# Antibody Fv design against bacterial MutS

This site poses a problem of mixed chemistry. Aspartates and glutamates crowd around a few aromatic and aliphatic side chains, so a binder must cover nonpolar surface while accommodating charges that are costly to strip of water. The target is the DNA mismatch repair protein MutS, possibly just one domain of it. All structures and binding outcomes here come from computation, not experiment.

Target sequence: MTPTSRNSESDSDAVEHEVEPVLDLHTFRPSEVADLVTEYLRACRARGFTTVELIHGKGSGALARTVHATLSRLDTVESFELGHGPRGGWGRTRVRLRN

Starting Fv: VH: QVQLQESGPGLVKPSETLSLTCAVSGYIISPLQTWGWIRQPPGKGLEWIGSIRHKGSTDYNPSLKSRVTISVDTSKNQFSLKLSSVTAADTAVYYCAGYDIVLQALGNWGQGTLVTVSS VL: QSVLTQPPSVSAAPGQKVTISCSGSSSNIGRNRVSWYQQLPGTAPKLLIYDNSRRPSGIPDRFSGSKSGTSATLGITGLQTGDEADYYCGTLDSSGRQVFGGGTKLEIK

Predicted complex (target, then binder):
Amino acid sequence: MTPTSRNSESDSDAVEHEVEPVLDLHTFRPSEVADLVTEYLRACRARGFTTVELIHGKGSGALARTVHATLSRLDTVESFELGHGPRGGWGRTRVRLRN
Amino acid sequence: QVQLQESGPGLVKPSETLSLTCAVSGYIISPLQTWGWIRQPPGKGLEWIGSIRHKGSTDYNPSLKSRVTISVDTSKNQFSLKLSSVTAADTAVYYCAGYDIVLQALGNWGQGTLVTVSS
Amino acid sequence: QSVLTQPPSVSAAPGQKVTISCSGSSSNIGRNRVSWYQQLPGTAPKLLIYDNSRRPSGIPDRFSGSKSGTSATLGITGLQTGDEADYYCGTLDSSGRQVFGGGTKLEIK
Repeated sequence: MTPTSRNSESDSDAVEHEVEPVLDLHTFRPSEVADLVTEYLRACRARGFTTVELIHGKGSGALARTVHATLSRLDTVESFELGHGPRGGWGRTRVRLRN
Repeated sequence: QVQLQESGPGLVKPSETLSLTCAVSGYIISPLQTWGWIRQPPGKGLEWIGSIRHKGSTDYNPSLKSRVTISVDTSKNQFSLKLSSVTAADTAVYYCAGYDIVLQALGNWGQGTLVTVSS
Repeated sequence: QSVLTQPPSVSAAPGQKVTISCSGSSSNIGRNRVSWYQQLPGTAPKLLIYDNSRRPSGIPDRFSGSKSGTSATLGITGLQTGDEADYYCGTLDSSGRQVFGGGTKLEIK
């Protein structure tokens, strides 16, 4: 739970309705990613989100490959794709959650 | 709601080990939080000591790394700090805190406990 | 000793506005999100602003945050005597480690 949702369930709902769910993974090691992504997507799905964005950066590609391998194993994931375009392109992955 | 409470001795002798425990209530330790220790010498600013993730992976302030051990006991929903070879410079209020990975901020803080290093 | 630079103190009269600056580098503020913490006298810090500009529930909209380049700013309008506190900026460095500013004491005169 976030500090805002720590204060009340209505705070969590307000944040979820106003903020696109984005998790920035660029400061984490690839070995940490599977648990982070799995738990984050579970929390987002429980709150009714259907689209989630994961930021992993471009780097060597190791983090992105780990994210995609994790997503491929999750039954809660309908599909995912790298971002495209001049801003945020393939340093991000958009995830569609199954509901 | 999430609450954090520090516990441990308030007085530690020079050269000995400072040892604190943080009890977490209101939530079960999970992958979405990183749990940390921050200290504040009297009248001074905040200094991050280190953090631990729920599976035991740690990260430490390089200036303290040789003397710091942080551990987690998920069965007790607790994490702890040991700081070895203390001197008077280690006198501070010690806070445990939860870093929320989604917010990218320290969202939950304990009340703090003063630890004095003195003979 | 602090990685992020803040003025040591600021002061203003009740009802006025202040800003508190936080200066970092491309390796911390330039690539990571900024948070602000309020520490009332004798208490633990509490989260005031996260994600550069967002307020947790219970924080009034007279508190605002922004980030530009390698610097961040906390704004406080409609100053009240209860706002007298120390204010810290925080972010992650390039290794994902938490760093803080040195703190700014706000005096209400």

Numbering runs sequentially along each chain, without an antibody numbering scheme. In the starting model, heavy-chain P31, L32, I101 and V102 cover a patch that includes target F28, L36 and Y40. Heavy-chain R53 and K55 pair with target E32 and D35, and light-chain R33 with target D24. Each round edits the incumbent, the best design so far, and is compared with it.

## Around target F28 and the adjoining helix

In round 1, heavy-chain H54A+I101F is computed to be unfavorable. In the incumbent, H54 grazes target D35 and I101 rests against target F28 and L36. The variant has no reliable pose, so its contacts cannot be read. Phenylalanine may be too bulky here, but the edits are not separated. The starting design stays.

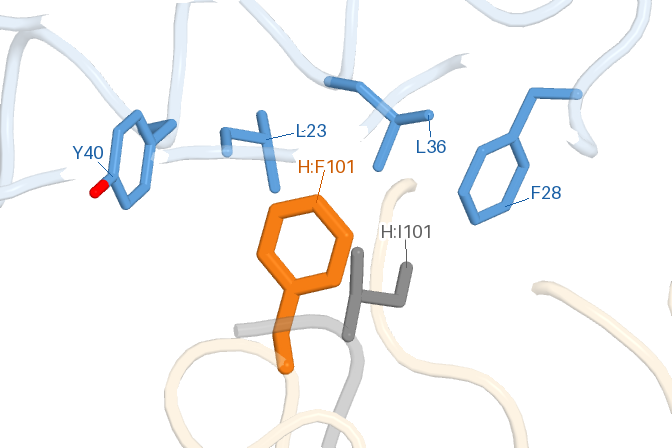
Heavy-chain I101F laid onto the earlier pose near target L23, F28, L36 and Y40, with the old side chain gray, the new one orange and the target blue. Dashes in these pictures mark polar contacts in a single prediction; the text goes by what most predictions agree on, which may be fewer bonds.

Round 2 combines heavy-chain S30N+light-chain G96R, and predicted affinity is much higher. In CDR-L3, glycine only brushed target T27, whereas arginine lies against it and hydrogen-bonds to its backbone, despite the like charge of target R29 nearby. N30 just reaches target E39, where serine had no steady contact. The pose shifts, heavy-chain H54 settles against target D35, and heavy-chain R53 loses its salt bridge. Arginine's reach is a plausible explanation, though not isolated. Both edits are carried forward.

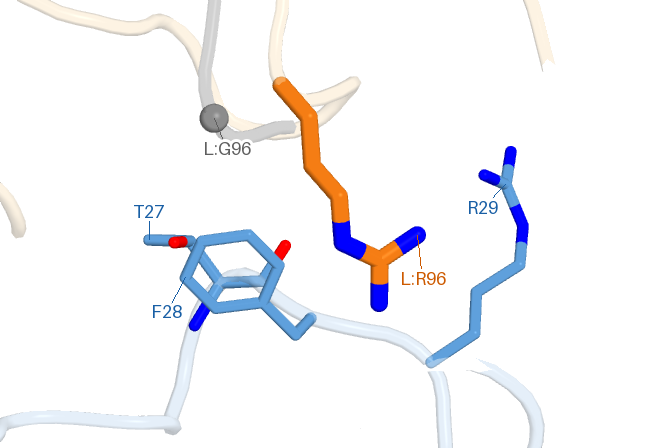
Light-chain G96R with target T27, F28 and R29.

Heavy-chain Q33Y+R53M outperforms the incumbent in silico in round 3. R53 lay against target F28, and the flexible, uncharged methionine extends that contact to target E32 and L36. Position 33 has no steady contact as either residue. Elsewhere, heavy-chain S57 gains a hydrogen bond to target E32, and light-chain D51 pairs with target R6. The credit cannot be divided, and both edits are kept.

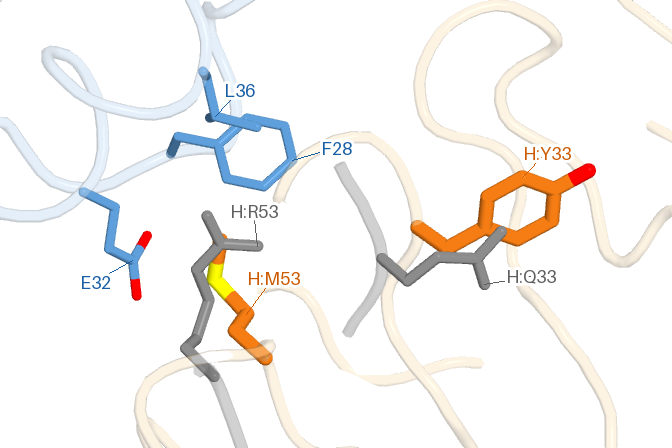
Heavy-chain R53M and Q33Y with target F28, E32 and L36.

Round 4, heavy-chain N30D, is predicted to be neutral. A faint contact with target E39 becomes a pairing of like charges, and the salt bridge to target R6 disappears. This CDR-H1 position may be exposed enough for water to screen the repulsion. N30 stays.

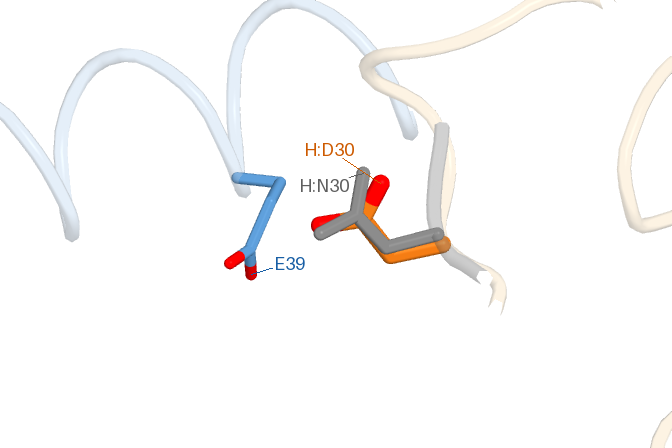
Heavy-chain N30D beside target E39.

In round 5, heavy-chain M53H+light-chain R96G is computed to be strongly unfavorable. Histidine touches target E32 but gives up methionine's contacts with target F28 and L36. Glycine forfeits arginine's packing on target T27 and F28 and the salt bridge it makes to target E32 in the incumbent. The pose shifts, and light-chain N32 and R33 lose target H26 and D24. Together with round 2, this suggests that R96 matters, although histidine may share the blame. Neither edit is kept.

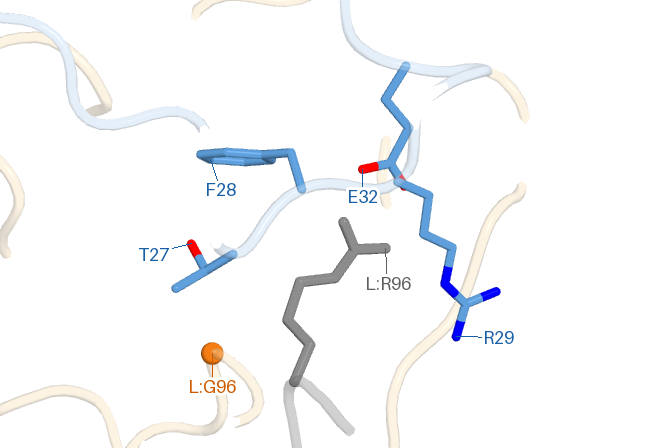
Light-chain R96G with target T27, F28, R29 and E32.

## CDR-H3 and neighboring loops

Heavy-chain D100M, in round 6, leaves predicted affinity about the same. Neither side chain holds a steady target contact, although the pose shifts. Removing a negative charge from the binder evidently need not help, even against an acidic target. D100 is retained.

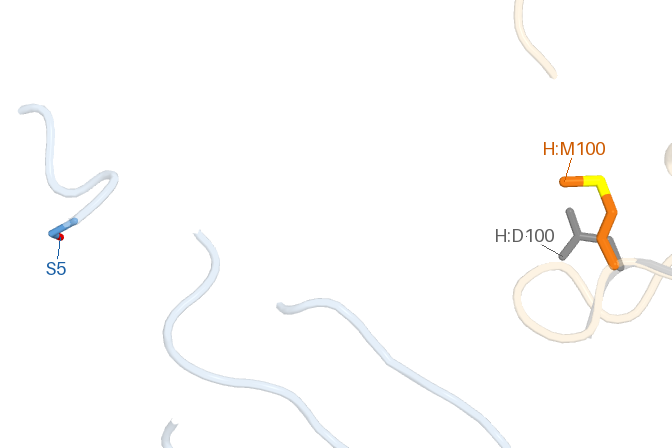
Heavy-chain D100M with target S5.

Round 7 introduces heavy-chain L103R, which is predicted to be beneficial. Leucine lay against target S5, whereas arginine forms salt bridges with target E18 and E20, its long cationic side chain suiting this acidic loop. The pose shifts and CDR-H1 engages the same loop: heavy-chain G26 makes a backbone hydrogen bond with target V15, and heavy-chain Y27 lies against target V15 and H17. The salt bridge to target R6 is lost. This single edit enters the incumbent.

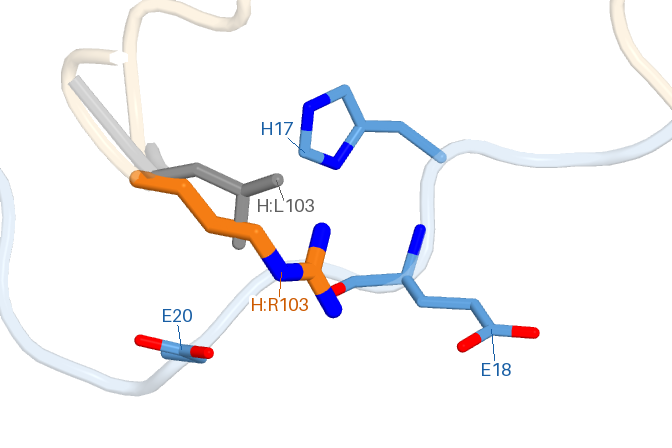
Heavy-chain L103R with target H17, E18 and E20, the old binder laid onto the new pose.

In round 8, heavy-chain Y33K+Q104K underperforms in silico. Y33 now sits against target H17, a contact lysine does not keep. K104 packs against target D24 and hydrogen-bonds to its backbone, where glutamine barely reached. The pose shifts, however, and heavy-chain G26 and Y27 release the acidic loop. Those losses may outweigh the local gain, and both edits are dropped.

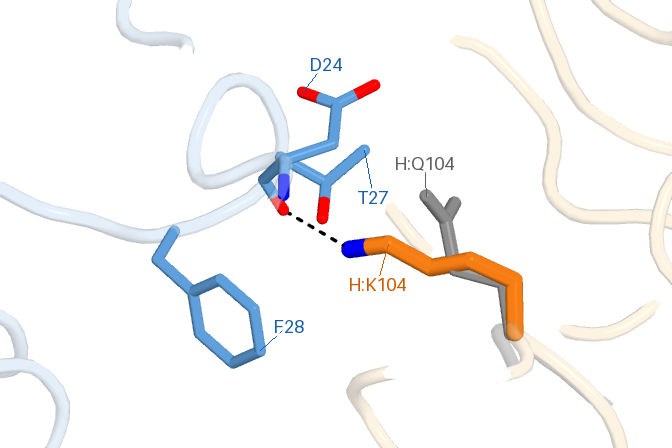
Heavy-chain Q104K with target D24, T27 and F28, the old binder laid onto the new pose.

Round 9 tests light-chain N32E+Y50F, with a neutral predicted effect. Glutamate preserves asparagine's hydrogen bond to target H26 and adds packing there. At framework position 50, removing the hydroxyl removes a hydrogen bond to target E20. The changes may cancel, or both may matter little. The incumbent stands.

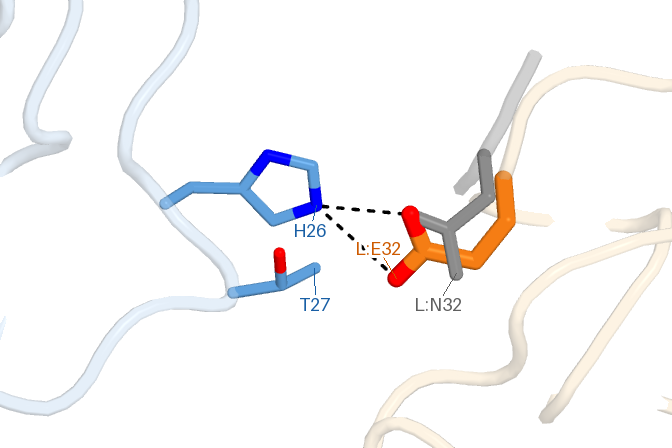
Light-chain N32E with target H26 and T27.

Predicted affinity is lower for heavy-chain I28K+R103G in round 10. Lysine abandons isoleucine's contact with target A14, and glycine cannot replace the salt bridges to target E18 and E20. Heavy-chain G26 and Y27 also lose their hold. This fits the role of R103 in round 7, though I28K may contribute. Neither edit is adopted.

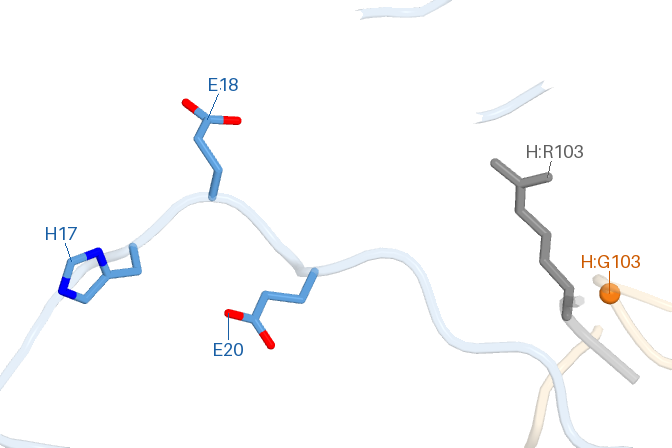
Heavy-chain R103G with target H17, E18 and E20.

Heavy-chain V102I, in round 11, is predicted to be deleterious. Both residues contact target H17, V19, E20 and Y40, so the local contacts alone do not explain it. Elsewhere, heavy-chain Y27 loses target V15 and heavy-chain I101 loses target L23. The extra carbon may crowd a snug site and displace other contacts. Valine stays.

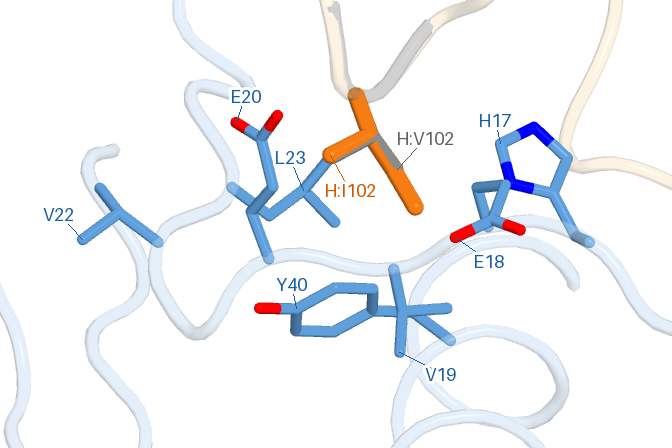
Heavy-chain V102I among target H17, E18, V19, E20, V22, L23 and Y40.

## CDR-H1 and CDR-H2

In round 12, heavy-chain T34V+S57R is computed to make no real difference. Position 34 skims target F28 either way. S57 hydrogen-bonds to target R29 and E32, while arginine forms a salt bridge with E32 but presses against the like-charged R29. Heavy-chain D59 and light-chain R96 lose their salt bridges to target R29 and E32 respectively, so the new pairing seems only to replace existing ones. The incumbent is unchanged.

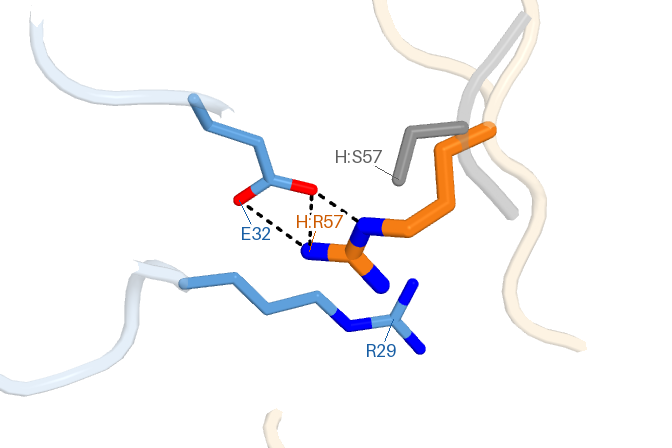
Heavy-chain S57R with target R29 and E32.

Round 13, heavy-chain Y27M, is computed to be unfavorable. Tyrosine's ring lies against target V15 and H17, but methionine finds no stable contact. Neighboring heavy-chain G26 and I28 lose target V15 and A14 as well. A broad, rigid ring probably supports this stretch better than a flexible chain. Y27 remains.

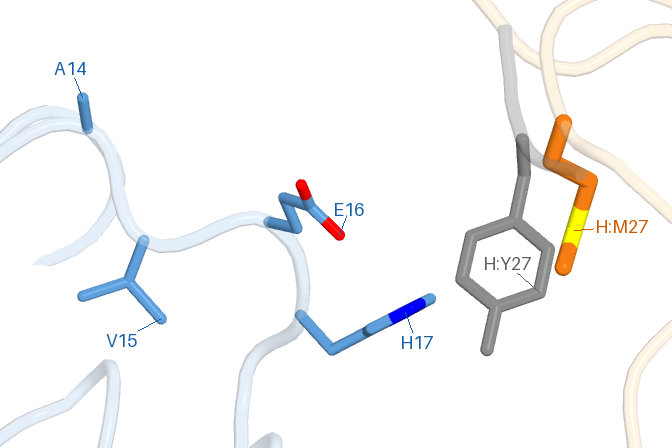
Heavy-chain Y27M with target A14, V15, E16 and H17.

Heavy-chain M53R+G107H is predicted to be neutral in round 14. Arginine keeps methionine's contact with target F28 but not with E32, and heavy-chain S57 loses its hydrogen bonds. Position 107 has no steady contact before or after. Unless H107 compensates, methionine is not essential, which cautions against crediting it alone for round 3. Neither edit is carried forward.

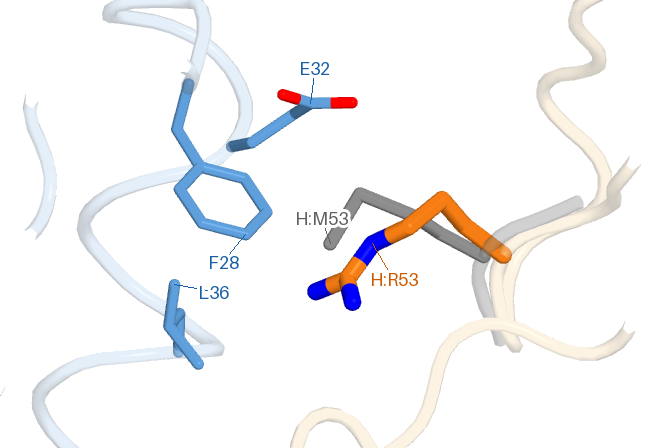
Heavy-chain M53R with target F28, E32 and L36.

With heavy-chain Y27T in round 15, predicted affinity is lower. Threonine hardly reaches target V15 and misses H17, both of which tyrosine covers. Heavy-chain I28, P31 and D100 also lose contacts. As with methionine, the missing ring is the likely cause, and tyrosine is retained.

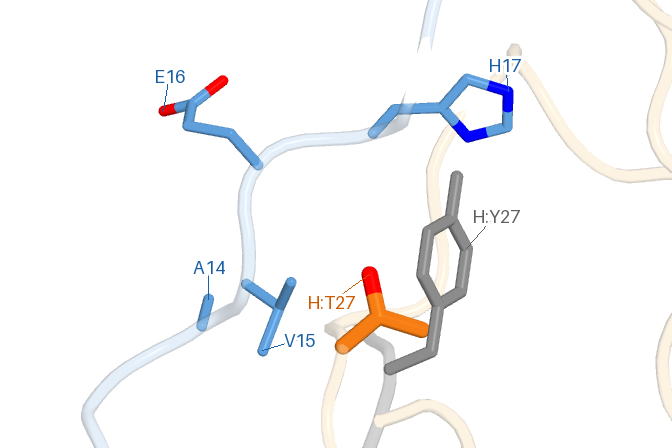
Heavy-chain Y27T with target A14, V15, E16 and H17.

In round 16, heavy-chain Y33S underperforms in silico by a wide margin. Serine loses tyrosine's contact with target H17, the pose shifts, and heavy-chain G26 and Y27 disengage, as in round 8. Although Y33 had no steady contact when introduced, this single edit suggests that it now helps hold the target loop in place. Y33 stays.

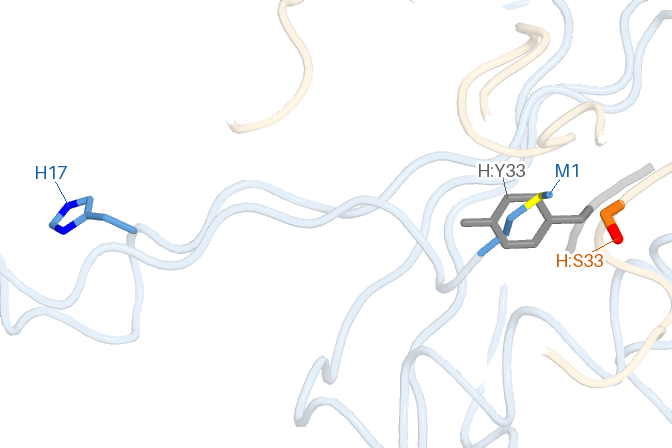
Heavy-chain Y33S with target M1 and H17.

Round 17, heavy-chain G26E, has a neutral predicted effect. The hydrogen bond with target V15 runs from backbone to backbone and survives, which probably explains the tolerance for a new side chain. Glycine is kept.

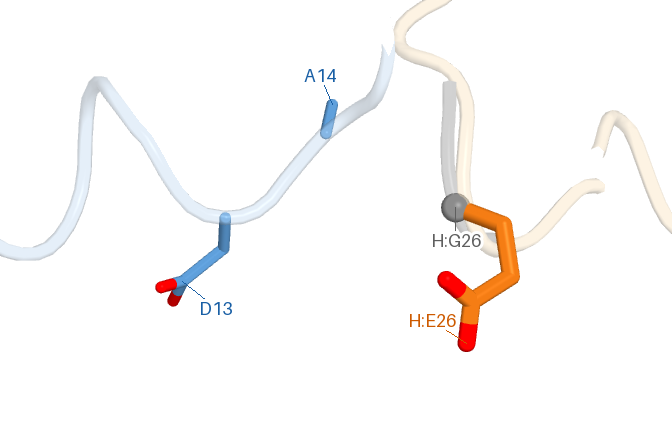
Heavy-chain G26E with target D13 and A14.

## The resulting complex

The best design is the incumbent from round 7, carrying heavy-chain S30N+Q33Y+R53M+L103R and light-chain G96R. Its predicted affinity is much higher than that of the starting Fv, and its interface is modelled with confidence.

Final Fv: VH: QVQLQESGPGLVKPSETLSLTCAVSGYIINPLYTWGWIRQPPGKGLEWIGSIMHKGSTDYNPSLKSRVTISVDTSKNQFSLKLSSVTAADTAVYYCAGYDIVRQALGNWGQGTLVTVSS VL: QSVLTQPPSVSAAPGQKVTISCSGSSSNIGRNRVSWYQQLPGTAPKLLIYDNSRRPSGIPDRFSGSKSGTSATLGITGLQTGDEADYYCGTLDSSRRQVFGGGTKLEIK

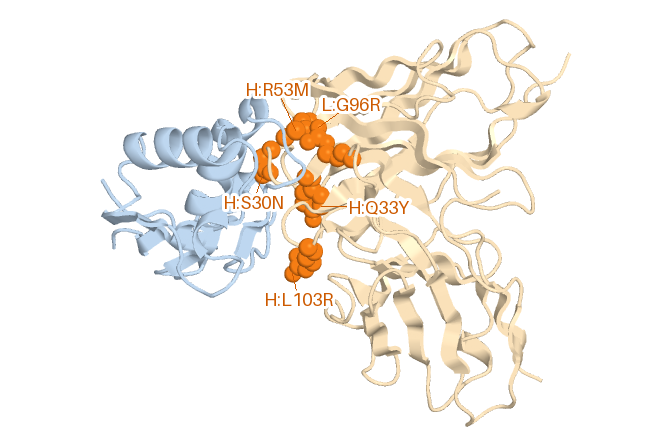
The whole final complex, with the target pale blue, the binder pale orange and side chains that differ from the start as orange spheres.

## What the target wants from a binder

The predictions favor a nonpolar center bordered by well-placed positive charges. Heavy-chain P31, L32, I101 and V102 cover the patch around target F28, L36 and Y40, with valine preferred to isoleucine at 102. Heavy-chain position 53 appears to suit a long side chain that reaches target F28, either methionine or arginine.

On the acidic loop, the predictions favor arginine at heavy-chain 103 for target E18 and E20, and tyrosines at heavy-chain 27 and 33 against target H17. Light-chain R96, reaching target T27 and E32, also appears important, though it is never tested alone. Heavy-chain K55 and light-chain R33 supply further salt bridges, to target D35 and D24.

The edits to avoid are those that strip the rings from heavy-chain 27 or 33, enlarge heavy-chain 102 or, less certainly, enlarge heavy-chain 101 or shorten heavy-chain R103 or light-chain R96. Heavy-chain 26 and 30 tolerate acidic side chains, and adding positive charge is not enough in itself: it is predicted to help where it finds a partner without displacing existing contacts.